# Shaping a nanobody against Toll-like receptor 5

The target is human Toll-like receptor 5 (TLR5).

Target sequence: YKYDAYLCFSSKDFTWVQNALLKHLDTQYSDQNRFNLCFEERDFVPGENRIANIQDAIWNSRKIVCLVSRHFLRDGWCLEAFSYAQGRCLSDLNSALIMVVVGSLSQYQLMKHQSIRGFVQKQQYLRWPEDLQDVGWFLHKLSQQI

Starting nanobody, numbered sequentially along the chain: EVQLVESGGGLVQPGGSLRLSCAASGFTFSDYAMGWFRQAPGQEREFVALISWSGGKTYYSDSAKGRFTISRDNAKNTVYLQMNSLKPEDTGVYFCAATEYIYDSSGTYDYWGQGTQVTVSS

Predicted complex (target, then binder):
């Protein structure tokens, strides 16, 4: 694989993704970080078909991390990427797809979205902590799943 | 248009109390964590207090712990800072700030108010 993980997120979440995740995980942000990550704002080819960039990122990445916020859920491209990533997990459904819930989203709110409902019902997701004392533990746990 | 409007500042003697309010509009208040920051003349803006979107988690700077209480009323779209046992070093402009996601208490905030002056002097 070209990448350890593709981070799929809404462009409206980019500042948070950069400060909370990329600065701690991505090798281009620091030599001390562990992973060669892919994300749209840096790694997509400008002017190319967006769905083709998404499909290439999914197939060239060992893991797909979907950062599910309310902005993610309002973005048709993010939902399409989630659905496409599920199709890649052929015999071991969802083994490559990591779902992370971000922000003030209840299970009831998540269940309204058909694309993610299977993951939500099975509790197959991580939740970004509301408690700042748990951020270090969360980053460790996410790193172990990648 | 997003607006954060602080009120409740003023002149108070050392040992006194003030209650700051910040009224929010233009966004879904219950989806945002809210913070208070302060800035003395010639100083960098410093973190005072933060409350999570649910109100279930609060964080304070060392200088604020035990003296200040942050709270929120999601029905009124308002965050409060109760300041007790005020000291001259608490003097400054107090800013309300909002962010959807917490990753650091002093991190980047999406929206800022204009500030309210607090002066602690005999």
């Amino acid at each position: 694989y070209k990448y350890d993980a593709y981070l799929c997120f809404s462009s409206k979440d980019f500042t948070w993704v950069q400060n909370a995740l990329l600065k701690h995980l991505d090798t281009q942000y620091s030599d001390q970080n562990r992973f060669n990550l892919c994300f749209e704002e840096r790694d997509f080819v400008p002017g190319e078909n967006r769905i083709a960039n998404i499909q290439d990122a999914i197939w060239n990445s060992r893991k797909i991390v979907c950062l599910v916020s309310r902005h993610f859920l309002r973005d048709g491209w993010c939902l399409e990427a989630f659905s496409y990533a599920q199709g890649r997990c052929l015999s071991d459904l969802n083994s490559a797809l990591i779902m992370v819930v971000v922000g003030s989203l209840s299970q009831y709110q998540l269940m309204k979205h058909q694309s993610i409902r299977g993951f939500v019902q099975k509790q197959q997701y991580l939740r970004w902590p509301e408690d700042l004392q748990d951020v270090g533990w969360f980053l460790h746990k996410l790193s172990q799943q990648i | 248009e997003v607006q954060l409007v602080e009120s409740g500042g003023g002149l108070v003697q050392p040992g006194g109390s003030l209650r700051l309010s910040c009224a929010a509009s233009g966004f879904t208040f219950s989806d945002y964590a809210m913070g208070w920051f302060r800035q003395a003349p010639g100083q960098e803006r410093e973190f005072v207090a933060l409350i999570s979107w649910s109100g279930g988690k609060t964080y304070y700077s060392d200088s604020a712990k035990g003296r200040f209480t942050i709270s929120r009323d999601n029905a009124k779209n308002t965050v409060y800072l109760q300041m007790n046992s005020l000291k001259p070093e608490d003097t400054g402009v107090y800013f309300c700030a909002a962010t959807e996601y917490i990753y650091d208490s002093s991190g980047t905030y999406d929206y800022w108010g204009q500030g309210t002056q607090v002066t602690v002097s005999s």

All structures and binding effects here are model predictions, and experiments might show something different.

## CDR2 and its CDR3 neighbours

In the computational model, do K57S, Y59D and Y103W together tighten or loosen the complex?

They loosen it, so the starting nanobody remains the template, the design each mutant is built on and compared with. Ser57 loses lysine's salt bridge to target Asp131, and Asp59 loses tyrosine's hydrogen bonds to target Asp131 and Leu132. Tyr103 lies against target Trp16, Asn19 and Ala20, whereas the bulkier Trp103 leaves that patch and only grazes target Leu132.

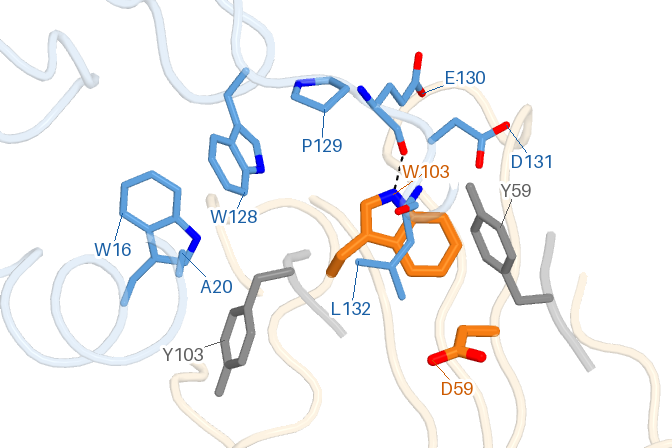
Y103W and Y59D, with old side chains gray, new ones orange, and target residues including Trp16, Asp131 and Leu132 blue. In every panel, a dashed line is a polar contact in that particular model; some don't hold up in repeat predictions, and the text doesn't count them.

Weaker or stronger in prediction: the binder with S52K and Y101I?

Far weaker. In the template, Ser52 hydrogen-bonds to target Glu130, while Tyr101 bonds to target Asp13 and rests against target Trp16, Val102 and Gly103. The mutant cannot be placed reliably on TLR5, so its contacts are unknown, and either swap could be responsible.

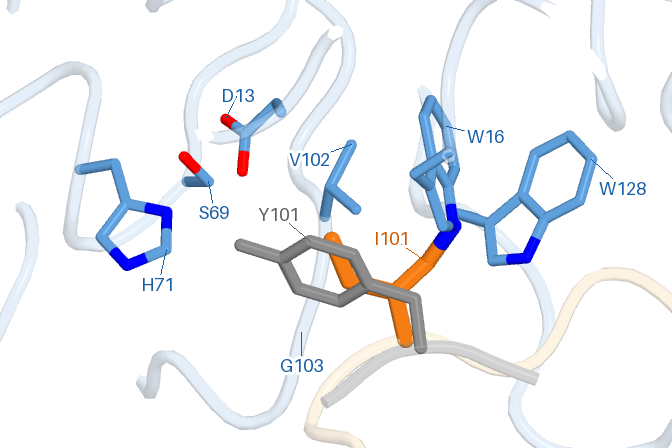
Y101I among target Asp13, Trp16, Val102 and Gly103.

Do K57S, Y59D and E100Y leave predicted binding unchanged?

No, it goes down. Tyr100 hydrogen-bonds to the target backbone at Arg70 and Val102, but gives up glutamate's salt bridge to target Arg70 and hydrogen bond to target His71. The binder's salt bridge to target Asp131 also goes, though Ser57 makes a hydrogen bond there. The new bonds apparently fail to cover the losses.

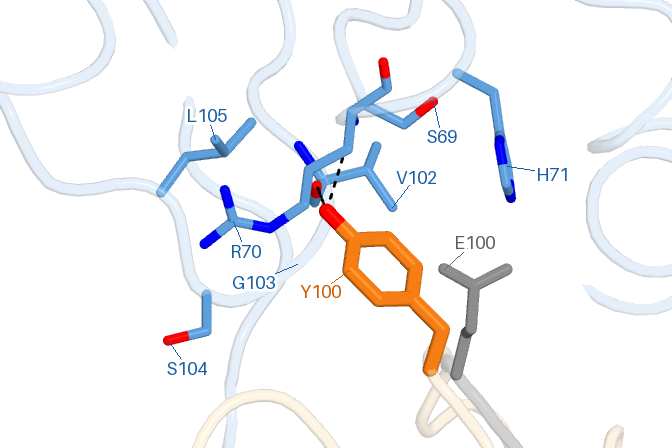
E100Y beside target Arg70, His71 and Val102.

Which direction does computed binding move with Y59H?

Nowhere; it stays about flat, and the template is kept. His59 still leans on target Leu132 but lacks tyrosine's hydrogen bonds. Binder Lys57 also loses its salt bridge, while binder Leu50 gains contact with target Leu132. The lost polar contacts may be worth little, perhaps because water competes for them.

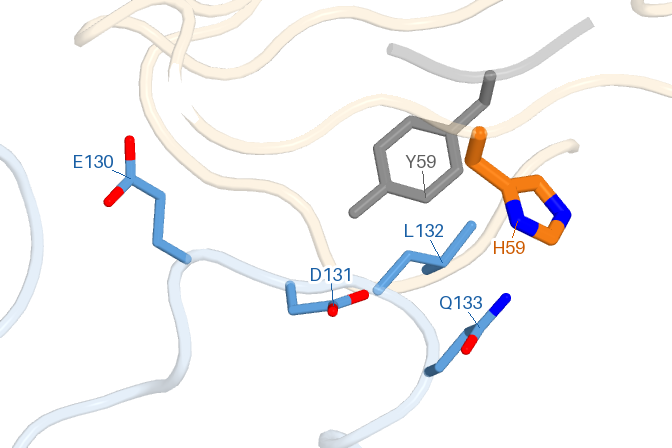
Y59H beside target Asp131 and Leu132.

Does the mutant with K57T, Y59D and T99V retain less predicted affinity than the template?

No, it holds more and becomes the template. Thr57 touches target Asp131 without the salt bridge, Asp59 loses tyrosine's hydrogen bonds and just brushes target Leu132, and binder position 99 has no lasting target contact before or after. These contacts do not explain the gain.

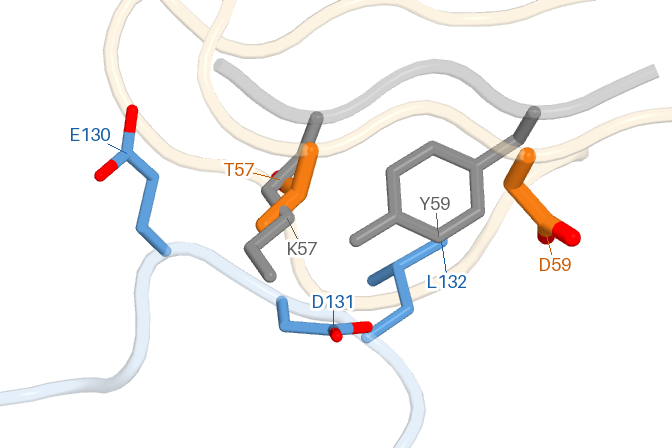
K57T and Y59D near target Glu130, Asp131 and Leu132.

If the mutant with T57S and T108Q were made, would it be expected to lose grip?

No, its predicted grip tightens slightly, and both swaps enter the template. Ser57 meets target Asp131 as threonine does. The longer Gln108 skims target Thr15 and Asn19, where the previous template's Thr108 has no stable contact. Either change could supply the small benefit.

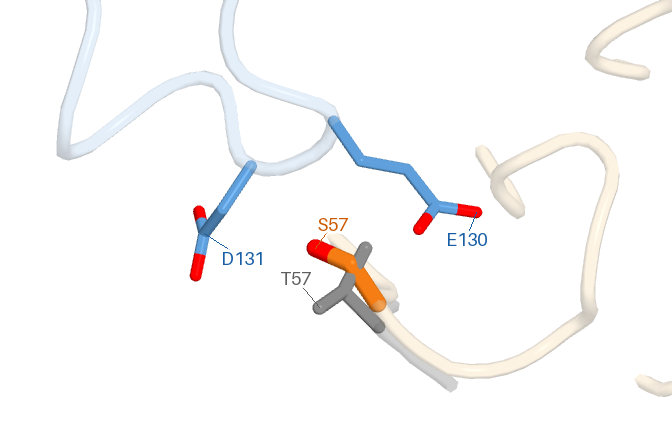
T57S beside target Glu130 and Asp131.

## Along CDR3

In the model, does Y101W tighten or loosen the complex?

It loosens it greatly. Trp101 keeps tyrosine's neighbours and also reaches target Ser69 and Trp128, but the hydrogen bond to target Asp13 disappears. So do the bonds from binder Glu100 to target His71 and from binder Tyr103 to target Asn19. This lone swap suggests that the site suits tyrosine's size and hydroxyl, and that extra packing is no substitute.

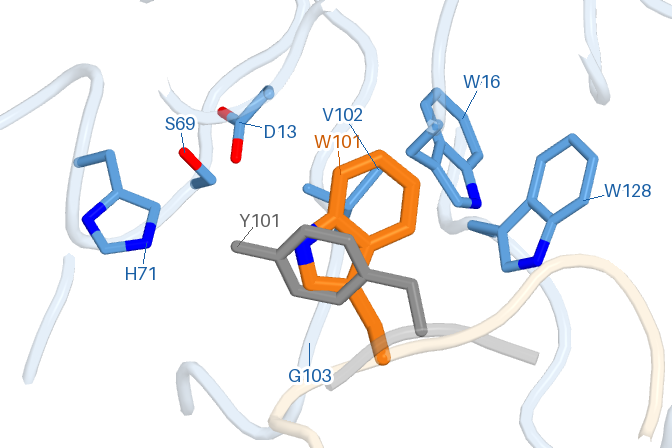
Y101W among target Asp13, Trp16, Ser69 and Trp128.

Is the binder with I102T and Q108T predicted to be weaker or stronger?

Stronger, and it becomes the template. Like isoleucine, Thr102 touches target Leu132 and makes a backbone hydrogen bond to target Trp128, while the restored Thr108 only grazes target Thr15. Nearby, binder Tyr101 gains packing against target Asp13 and Ser69, and binder Glu100 no longer sits close to that like-charged aspartate. The loop may settle more comfortably, although binder Tyr103 loses its bond to target Asn19.

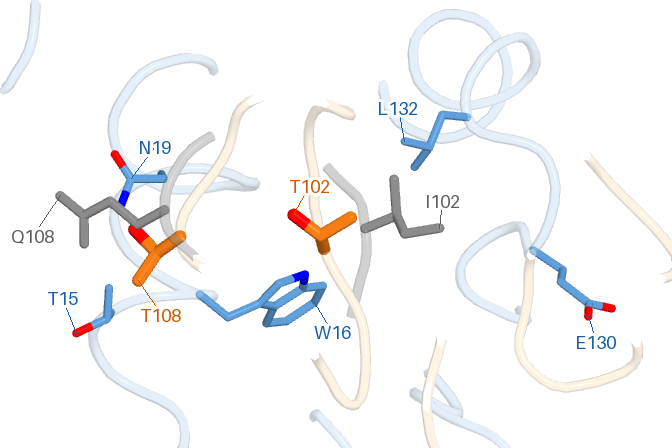
I102T and Q108T with target Thr15, Trp16, Asn19 and Leu132.

Do E100T and T102I leave modelled binding unchanged?

No, it falls sharply. Glu100 hydrogen-bonds to target His71, whereas the shorter, neutral Thr100 finds no steady partner. Ile102 keeps the same contacts as threonine. Removing the acid near target Arg70 and His71 is a plausible cost, consistent with the mutant carrying E100Y, but neither mutant isolates it.

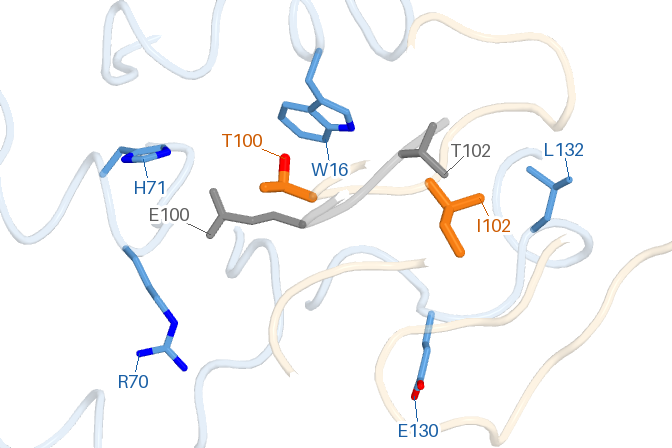
E100T and T102I with target Arg70, His71 and Leu132.

Which way does predicted binding move with T102I and Y109F?

Downward. Binder position 109 makes no lasting target contact with either ring, and Ile102 retains the contacts with target Trp128 and Leu132. However, binder Glu100 is again close to target Asp13, and binder Tyr101 loses touch with target Ser69. This reverses shifts that accompany I102T, hinting that threonine helps through its neighbours.

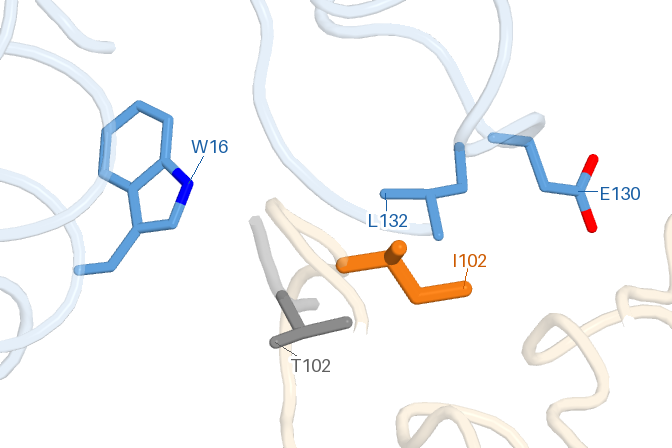
T102I near target Trp16, Glu130 and Leu132.

## The loops around target Glu130 and Leu132

Does the mutant with A33Y and W53Y retain less computed affinity than the template?

No, it holds more, and both swaps are carried forward. In CDR1, little Ala33 has no steady target contact, but Tyr33 lies against target Glu130 and Leu132 and hydrogen-bonds to the glutamate's backbone. Tyr53 keeps tryptophan's contacts with target Ser104 and Glu130, though not Gly103, and binder Glu100 loses its bond to target His71. The added reach of Tyr33 is a plausible explanation, but the two swaps are not separated here.

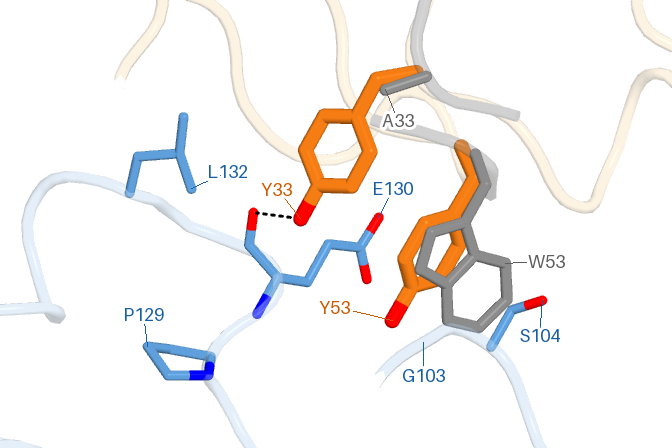
A33Y and W53Y with target Ser104, Glu130 and Leu132.

If the mutant with Y33H, Y53W and T102I were made, would it lose grip on the target?

Yes, its grip is predicted to loosen. The smaller His33 hardly reaches target Glu130, losing both the backbone hydrogen bond and the contact with target Leu132. Trp53 keeps the same partners, and Ile102 adds a backbone bond to target Trp16. The result fits a need for reach at binder position 33, though the other swaps may contribute.

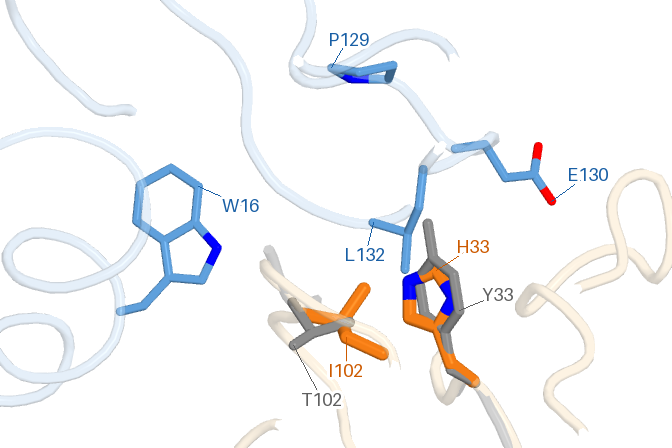
Y33H and T102I with target Trp16, Glu130 and Leu132.

Do S52N and Y101L tighten or loosen the modelled complex?

They loosen it severely, and no dependable bound arrangement emerges. Leucine has neither the aromatic ring nor the hydroxyl that Tyr101 offers to target Trp16 and Asp13. Asparagine may also fit poorly where the compact Ser52 bonds to target Glu130. Without reliable new contacts, both explanations remain inferences.

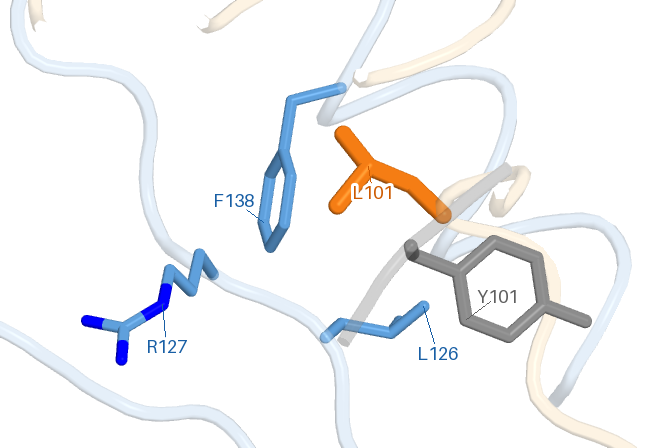
Y101L, with the old binder laid onto the new pose, near target Leu126, Arg127 and Phe138.

Weaker or stronger, as computed: the binder with Y53W, T102I and Y103F?

Slightly weaker, so the template stays. Phe103 keeps tyrosine's contacts with target Asn19 and Ala20 and adds target His24, Trp128 and Val135, while Trp53 adds target Gly103. Ile102, however, loses the backbone hydrogen bond to target Trp128, which may offset the broader packing.

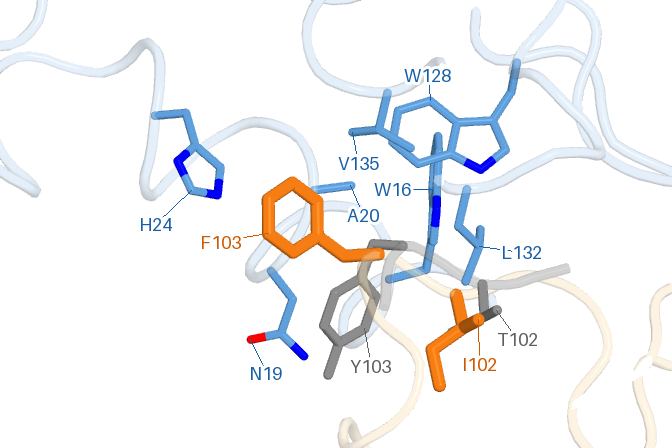
Y103F and T102I with target Asn19, Ala20, Trp128 and Leu132.

## The whole interface

The best design overall is the template formed with A33Y and W53Y. It also carries K57S, Y59D, T99V and I102T relative to the starting nanobody, and is predicted to bind far better.

Final sequence: EVQLVESGGGLVQPGGSLRLSCAASGFTFSDYYMGWFRQAPGQEREFVALISYSGGSTDYSDSAKGRFTISRDNAKNTVYLQMNSLKPEDTGVYFCAAVEYTYDSSGTYDYWGQGTQVTVSS

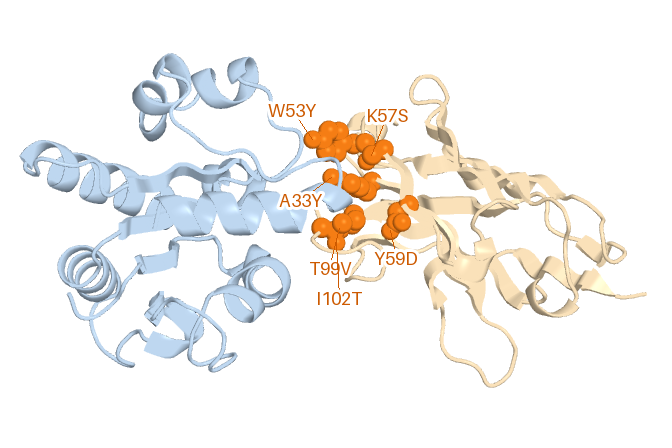
The final complex, with the target pale blue, the binder pale orange, and side chains that differ from the start as orange spheres.

The predictions most clearly favor tyrosine at binder position 101, where it hydrogen-bonds to target Asp13 and fits against target Trp16, Ser69, Val102 and Gly103. They also favor an acid at 100, which joins binder Asp31 in pairing with target Arg70. At 102 they lean toward small, polar threonine over isoleucine, with a backbone bond to target Trp128, although that swap never appears alone.

Around target Glu130, the favored design offers tyrosines at binder positions 33 and 53 and hydrogen-bonding serines at 52 and 54. Binder positions 57 and 59 appear more forgiving, with no need for a salt bridge to target Asp131. Binder Tyr103 remains beside target Asn19 and Ala20.

The predictions disfavor tryptophan at 101 and the joint replacements of binder Ser52 and Tyr101. Less certainly, because other swaps accompany them, they disfavor removing the acid at 100, histidine at 33 and tryptophan at 103. Overall, they favor well-placed polar groups over added contact alone.